Student: The target is a BolA protein from Tremellomycetes: MDVDKTTLSVEQRMDQKLRSSLEIHHLEFVDTSGNCGMSYAVTIVSPNFAKKITLQRHKLVNQILAEEIAQLHAFSQKTLTPEQWEKEKTK

The starting binder is an antibody Fv: VH: QVQLVQSGAEVKKPGSSVKVSCKASGYSFKVPDFHWVRQAPGQGLEWMGEIIPKVLDADYNQRFKGRVTITADESTSTAYMELSSLRSEDTAVYYCAREVDDGGHEYFIWGQGTLVTVSS VL: DIVMTQTPLSLSVTPGQPASISCRSSQSLLESNGNTYLHWYLQKPGQSPQLLIYEVSNRASGVPDRFSGSGSGTDFTLKISRVEAEDVGVYYCMQTLDGPLTFGQGTKLEIK

The two are predicted to dock like this:
Amino acid sequence: MDVDKTTLSVEQRMDQKLRSSLEIHHLEFVDTSGNCGMSYAVTIVSPNFAKKITLQRHKLVNQILAEEIAQLHAFSQKTLTPEQWEKEKTK
Amino acid sequence: QVQLVQSGAEVKKPGSSVKVSCKASGYSFKVPDFHWVRQAPGQGLEWMGEIIPKVLDADYNQRFKGRVTITADESTSTAYMELSSLRSEDTAVYYCAREVDDGGHEYFIWGQGTLVTVSS
Amino acid sequence: DIVMTQTPLSLSVTPGQPASISCRSSQSLLESNGNTYLHWYLQKPGQSPQLLIYEVSNRASGVPDRFSGSGSGTDFTLKISRVEAEDVGVYYCMQTLDGPLTFGQGTKLEIK
Repeated sequence: MDVDKTTLSVEQRMDQKLRSSLEIHHLEFVDTSGNCGMSYAVTIVSPNFAKKITLQRHKLVNQILAEEIAQLHAFSQKTLTPEQWEKEKTK
Repeated sequence: QVQLVQSGAEVKKPGSSVKVSCKASGYSFKVPDFHWVRQAPGQGLEWMGEIIPKVLDADYNQRFKGRVTITADESTSTAYMELSSLRSEDTAVYYCAREVDDGGHEYFIWGQGTLVTVSS
Repeated sequence: DIVMTQTPLSLSVTPGQPASISCRSSQSLLESNGNTYLHWYLQKPGQSPQLLIYEVSNRASGVPDRFSGSGSGTDFTLKISRVEAEDVGVYYCMQTLDGPLTFGQGTKLEIK
């Protein structure tokens, strides 16, 4: 068992779980609670989102992060394929 | 409580284009989450595509490749579907729909439908 | 594309009798998160589709308990324990696992 889980922040645990469950091309967390670590907006770029509608992408992420989201006041997510991410960067 | 109101019925000639609008009311979006589904008379439902929030880009059913364009205008809370190179088999009711993301429930709320008739 | 196949395509039922509609998908609708993305809609005459059952077996708000859904993997069933006059319309199964989203052909339910 990984004993280091007990020392990780909620953000660090979310990062670790997402990277272990998905192929991550870009991952970015923004603390929306004034640096209190209570609310996050996350951008997740993964080819695993291909062929999935937005609702299904969000459900997948919510299941991966269920424990961490339960600890938060607010959580919002932007879930993109690498192709969609490239289009967003050029806008 | 969100309500979707679509533009009125249209009669079009083969080879032309149609642009159907769908206005969301009851709250404001920057990037609305919209789907388009059509139904030919006496036929089943066919998904055409969605516009993906925050990217303002659309995913399309490949069946309509090159003929359908889905867009949104954040300032008016309105989504659009444009279908080009119309044929008689494009005669259908066109529905817009919005996904509800409520953490365990998935359903669409639907507009009232827009009849598009393509006739020569 | 995931092909959704409904049987029967038409059903004529005496009021008070049960009805059963089958839906089969060309591949499993089970996602890695453990959810199965199969849904049932009813389109009453002249209306937009309305949700009956989401994720196989969960009734939408306001849907009578005489409607039930079951199944797994690729095989799904919608049952109406006692058909009433208000149940007439076309029933669709729909998958939301992968795009393009696809529907069954529809099952027209009539009262005889």

How does it sit on the target?

Tutor: Every structure and binding effect here is predicted, and none is measured. Binder residues carry HC or LC for heavy or light chain, and unprefixed residues are the target's. Numbering is sequential along each chain, not by an antibody scheme.

HC H35, HC E50, LC T96 and LC L101 surround target I53. HC E99 hydrogen-bonds to the L55 backbone, LC Y37 to Q56 and LC N33 to Q63, while HC V55 rests against L80. Salt bridges join LC E31 to K52, LC E55 to K59 and HC D57 to K87. This design is our first parent, meaning the best so far, against which a candidate is judged.

Student: Is HC V55Y with LC L101M likely to harm binding?

Tutor: Yes, it is predicted to be harmful, so the parent stays. In the parent, HC V55 touches L80 and makes a backbone hydrogen bond with K91, while LC L101 lies against I53. The candidate cannot be placed reliably on the target, so its contacts offer no explanation.

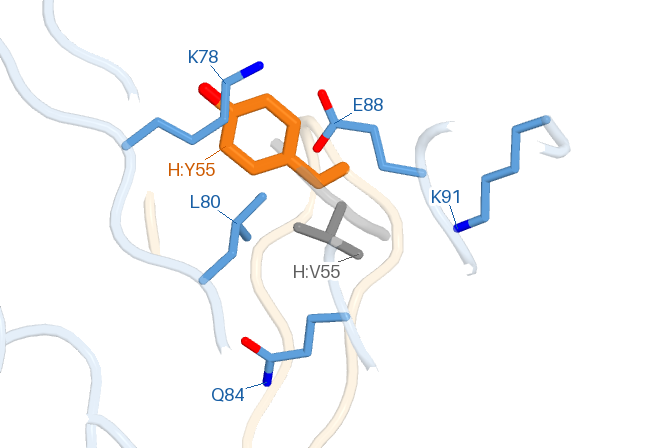
HC V55Y is overlaid on the parent's pose, with the old side chain gray, the new one orange, and target K78, L80, Q84, E88 and K91 blue. Each close-up shows one of several predicted models, with close polar atoms joined by dashes; some don't hold up in repeat predictions, and the text doesn't count them.

Student: I'm curious whether HC V31D with LC G99L holds the target more firmly than the parent does.

Tutor: Yes, far more firmly in the prediction, and this becomes the parent. In CDR-L3, LC L99 keeps glycine's backbone hydrogen bond with K51 and adds packing against K51 and I53. HC 31 has no stable contact before or after. Elsewhere, HC D33 gains a hydrogen bond to the T54 backbone, HC D57 gains one to Q84, and HC E99 replaces HC E50 against I53. Leucine plausibly covers nonpolar surface that glycine leaves open, though neither edit is tested alone.

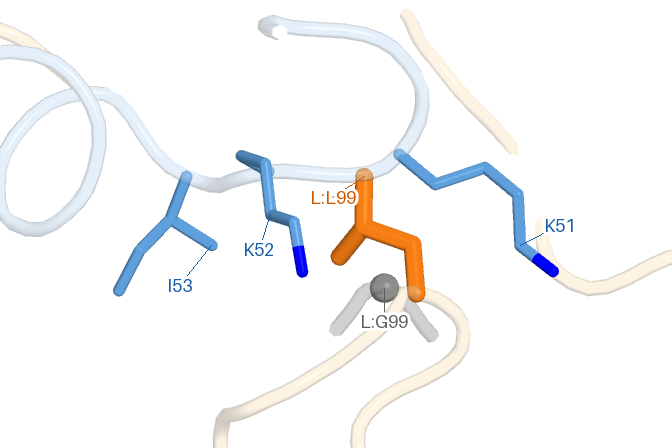
LC G99L is shown with target K51, K52 and I53.

Student: How does HC D57Y with LC T96N look for binding?

Tutor: Poor; predicted binding deteriorates sharply, and neither edit is kept. In CDR-H2, HC Y57 touches Q84 and K87 and hydrogen-bonds to E83, but loses aspartate's K87 salt bridge and Q84 hydrogen bond. LC N96 reaches I53 and makes a backbone hydrogen bond with Q56, which this parent's threonine only grazes. The new contacts may not repay the lost charge pair.

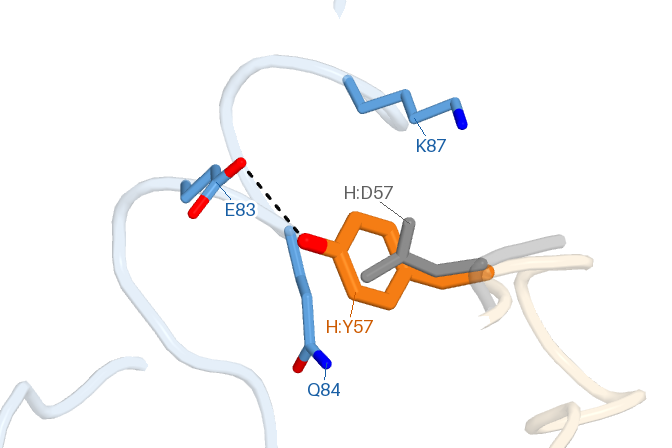
HC D57Y is shown with target E83, Q84 and K87.

Student: I'm thinking about HC E99K with LC L99T. Worth it?

Tutor: Probably not; binding is predicted to fall steeply, so the parent stands. In CDR-H3, HC K99 still touches L55 but loses the hydrogen bond to its backbone and the I53 contact. LC T99 holds K51 but also leaves I53. The pose shifts, and HC D33 loses its bonds to T54. Lysine cannot accept a hydrogen bond as glutamate does, and probably suits this lysine-rich surface badly.

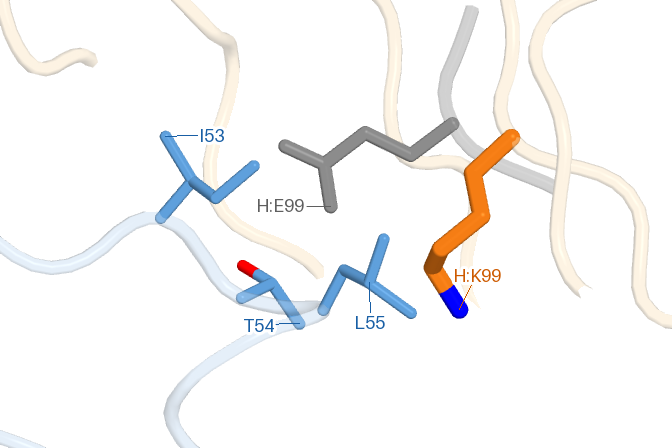
HC E99K is shown with target I53, T54 and L55.

Student: Would HC E99F with LC N33S outcompete the parent for the target?

Tutor: No, it is expected to lose by a wide margin, and is dropped. HC F99 preserves packing against I53 and L55, but its ring cannot hydrogen-bond to the L55 backbone. In CDR-L1, LC S33 keeps the Q63 hydrogen bond without asparagine's packing against L60 and Q63. This suggests that packing alone is insufficient at HC 99, although the serine may share the blame.

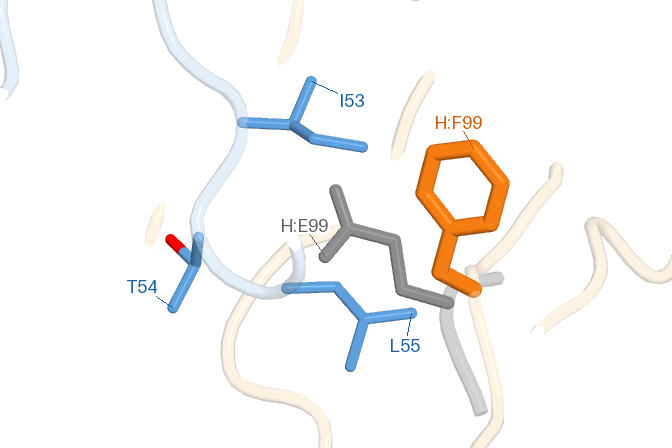
HC E99F is shown with target I53, T54 and L55.

Student: Is the candidate with LC E31D and LC L97F going to bind worse?

Tutor: No, about equally by prediction, so the parent remains. The shorter LC D31 loses the K52 salt bridge, while LC F97 keeps a backbone hydrogen bond with K52 and adds one with Q56. A loss and a gain may cancel, or both may matter little.

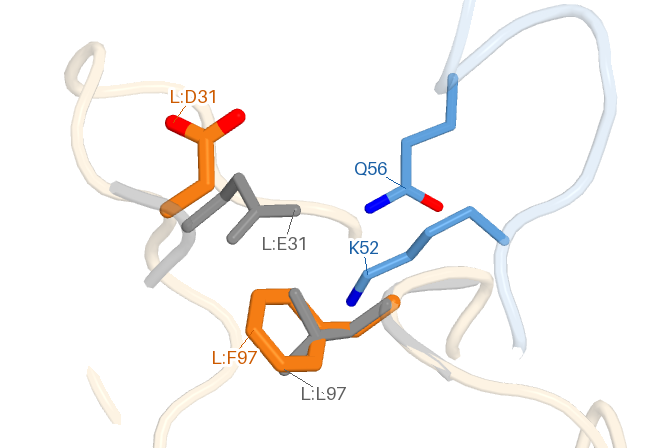
LC L97F and LC E31D are shown with target K52 and Q56.

Student: Are HC D33Y and HC V55Y together likely to be harmful?

Tutor: Yes, the predicted harm is large, and both are set aside. The parent's HC D33, in CDR-H1, hydrogen-bonds to both the backbone and side chain of T54, and HC V55 meets L80. Bulky rings might crowd these sites, but without a dependable pose that is conjecture.

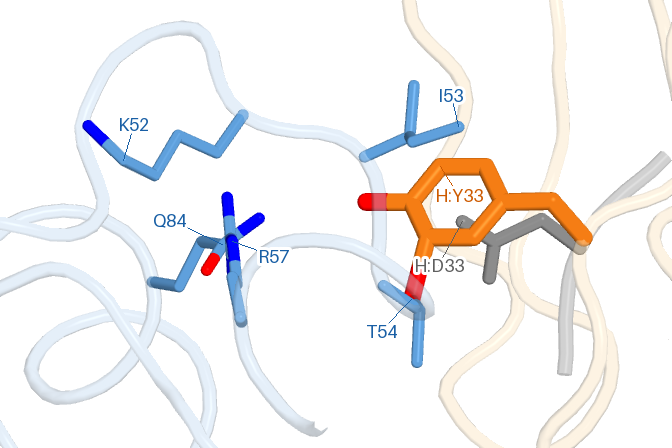
HC D33Y is shown with target K52, I53, T54, R57 and Q84.

Student: I'm wondering whether HC D57R with LC Y37D leaves the target more firmly bound.

Tutor: No, much less firmly as modelled, so we keep the parent. HC R57 hydrogen-bonds to the K87 backbone, but puts a positive charge where aspartate pairs with that lysine. LC D37 trades tyrosine's packing against Q56 and K59 for a hydrogen bond to Q56. The salt bridge from LC E31 to K52 also disappears. Both the charge reversal and the missing ring could contribute.

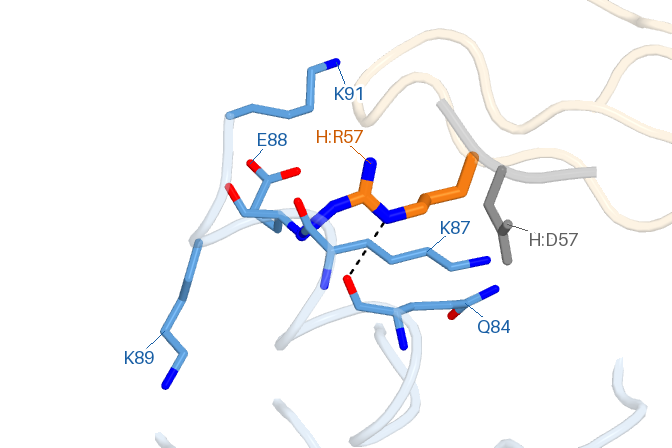
HC D57R is shown with target Q84, K87, E88, K89 and K91.

Student: How do HC E99K and HC E106D look together?

Tutor: Poor; computed binding deteriorates greatly, and neither carries forward. Both CDR-H3 glutamates touch L55 in the parent, with HC E99 also bonding to its backbone. The new pose is uncertain, though the result fits a preference for glutamate at HC 99.

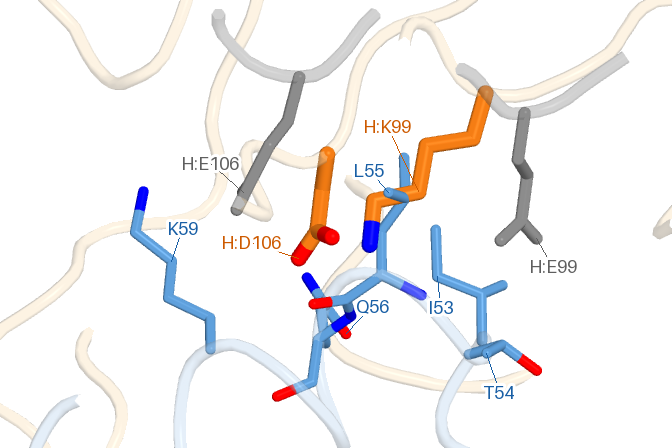
HC E99K and HC E106D are overlaid on the parent's pose beside target I53, T54, L55, Q56 and K59.

Student: Is LC Y37N with LC L101W worth it?

Tutor: Probably not; predicted binding falls, and the parent stays. LC N37 only brushes Q56, where tyrosine lies against both Q56 and K59. LC W101, despite its size, has less contact with I53 than leucine does. HC E99 also loses its bond to the L55 backbone. The original side chains seem to fit these surfaces better.

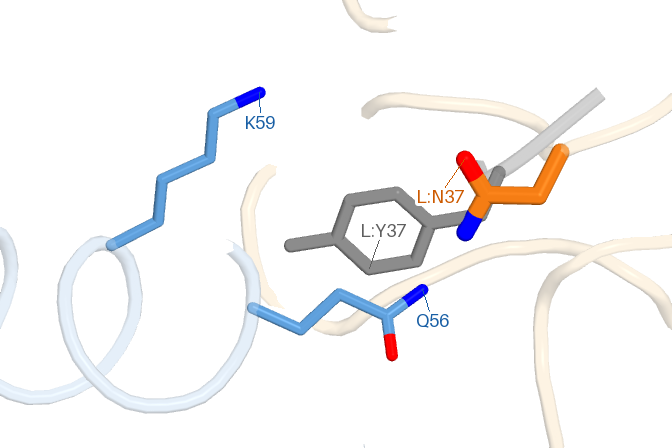
LC Y37N is shown with target Q56 and K59.

Student: Would LC Y37L with LC L99N outcompete the parent?

Tutor: No, it is predicted to lose heavily, and is not kept. The edits remove the ring beside Q56 and K59 and put a polar amide in place of the leucine against K51 and I53. Lost packing is a reasonable guess, but no trustworthy pose is available to support it.

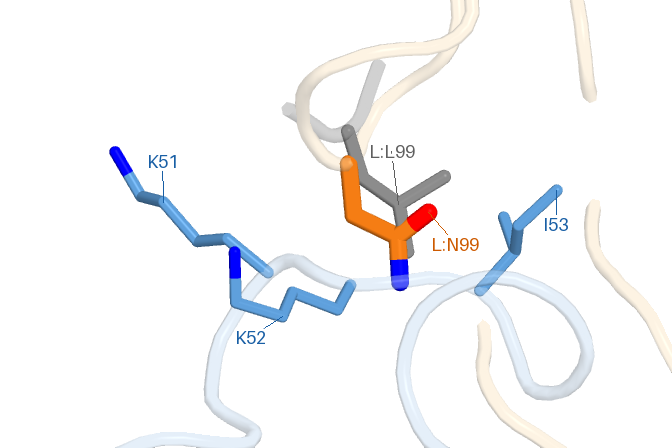
LC L99N is shown with target K51, K52 and I53.

Student: Is HC D33L with LC N33Y going to bind worse?

Tutor: Yes, far worse by prediction, leaving the parent in place. Leucine's side chain cannot make the hydrogen bonds HC D33 offers T54, and tyrosine needs more room than LC N33 takes beside L60 and Q63. Either could matter, but the candidate's placement is unresolved.

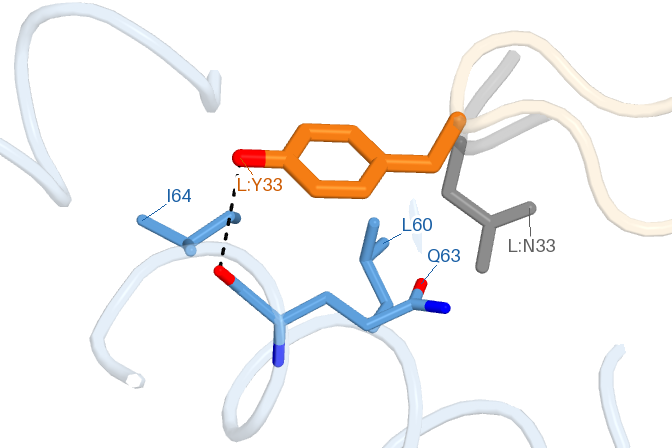
LC N33Y is shown with target L60, Q63 and I64.

Student: Is HC L56W with LC T96Y likely to hurt binding?

Tutor: Yes, it is expected to hurt, so both are dropped. HC 56 only skims K91 as either leucine or tryptophan. LC Y96 exchanges a faint Q56 contact for packing against I53, and LC N35 gains contact with K59. These contacts do not explain the decline.

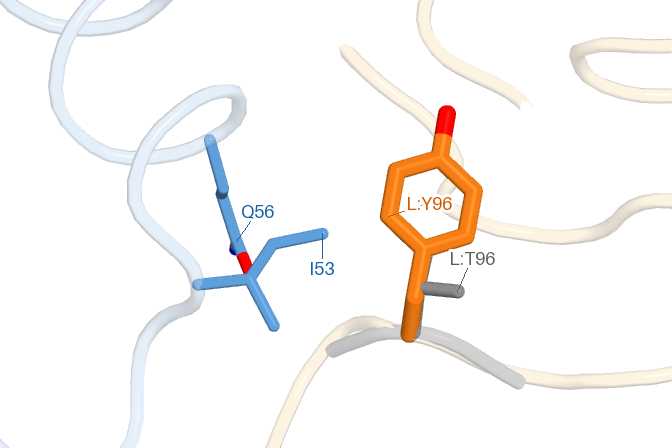
LC T96Y is shown with target I53 and Q56.

Student: I'm curious whether HC P32G with LC D98E grips the target more firmly.

Tutor: Yes, more firmly as modelled, and this becomes the parent. HC 32 has no stable target contact either way, and LC E98 gives up aspartate's K52 salt bridge for a light touch on K51. HC D33 gains packing against T54. Replacing rigid proline might let CDR-H1 settle closer, but the edited residues' own contacts do not account for the gain.

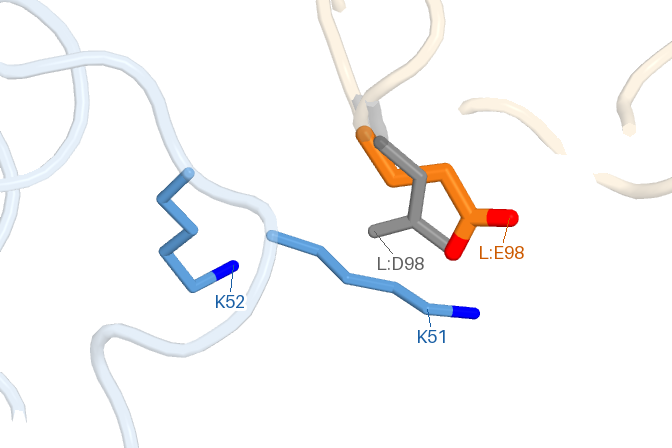
LC D98E is shown with target K51 and K52.

Student: How does HC L56D with LC L97F look?

Tutor: Promising: predicted binding improves, and both edits join the parent. HC 56 makes no lasting contact before or after, and LC F97 grazes K51 and Q56 where leucine grazes K51 and K52. Their neighbours gain packing, HC V55 against K78 and LC E98 against K51. Another acid may suit this lysine-rich face, but credit cannot be divided, since the earlier, neutral candidate with LC L97F also carries a second edit.

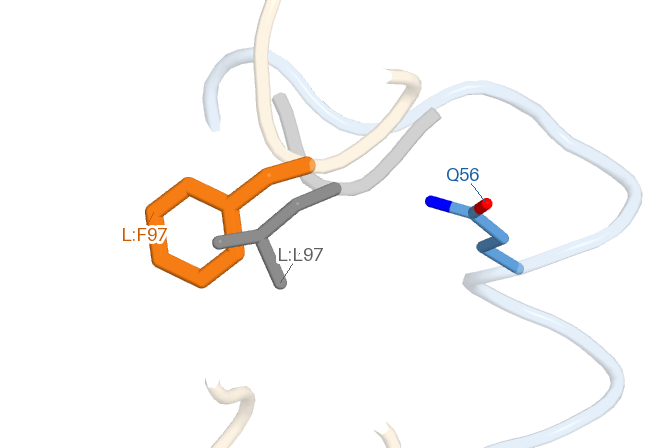
LC L97F is shown with target Q56.

Student: I'm considering HC E106N with LC V56A. Worth it?

Tutor: Probably not; binding is predicted to fall, so the parent stands. HC N106 touches L55 and hydrogen-bonds to its backbone, whereas this parent's glutamate has no stable contact. LC 56 has none in either form. However, HC F29 loses contact with L55, HC D31 with H58 and HC H35 with I53, so the local gain may come at the expense of the wider fit.

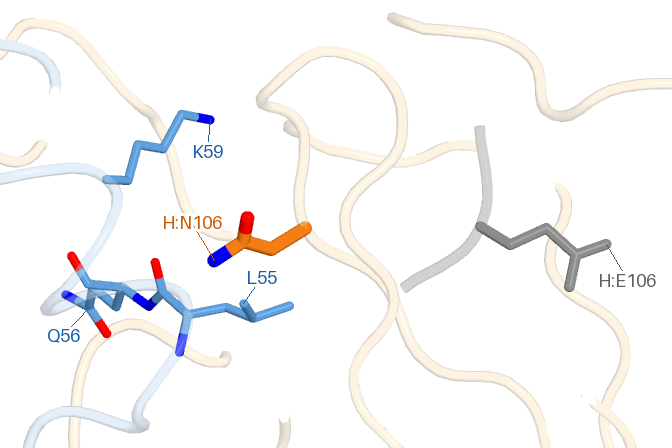
HC E106N is shown with target L55, Q56 and K59, with the parent overlaid on the candidate's pose.

Student: Which design ranks best overall?

Tutor: The one carrying HC V31D, HC P32G, HC L56D, LC L97F, LC D98E and LC G99L. Its predicted binding is far better than the starting design's, and its interface is modelled with confidence.

Its sequences are: VH: QVQLVQSGAEVKKPGSSVKVSCKASGYSFKDGDFHWVRQAPGQGLEWMGEIIPKVDDADYNQRFKGRVTITADESTSTAYMELSSLRSEDTAVYYCAREVDDGGHEYFIWGQGTLVTVSS VL: DIVMTQTPLSLSVTPGQPASISCRSSQSLLESNGNTYLHWYLQKPGQSPQLLIYEVSNRASGVPDRFSGSGSGTDFTLKISRVEAEDVGVYYCMQTFELPLTFGQGTKLEIK

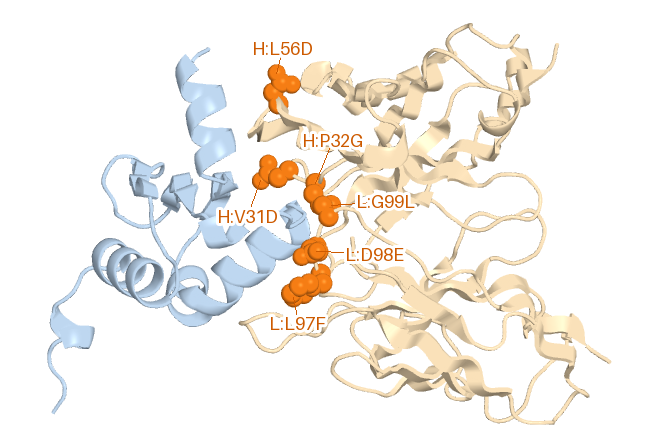
The whole final complex shows the target in pale blue and the binder in pale orange, with side chains that differ from the start as orange spheres.

Student: So what does this target want from a binder?

Tutor: With edits always paired, single-position preferences are inferences. The predictions favor a hold centred on target K51 to Q56, with leucine at LC 99 against K51, and HC H35, HC E99 and HC F108 around I53. They favor acidic hydrogen-bond acceptors there too: aspartate at HC 33 for T54 and glutamate at HC 99 for the L55 backbone.

Around that core, they favor tyrosine at LC 37 against Q56, asparagine at LC 33 beside L60 and Q63, and compact valine at HC 55 against K78 and L80. Acids at HC 57, LC 31 and LC 55 pair with K87, K52 and K59, although the K52 bridge is lost in one candidate without a net predicted cost.

They disfavor positive charge at HC 57 or HC 99, polar replacements for LC L99, and removing the LC Y37 ring. Candidates with large rings at HC 33, HC 55, HC 57, HC 99, LC 33, LC 96 or LC 101 are all predicted to bind worse, even when they add a contact.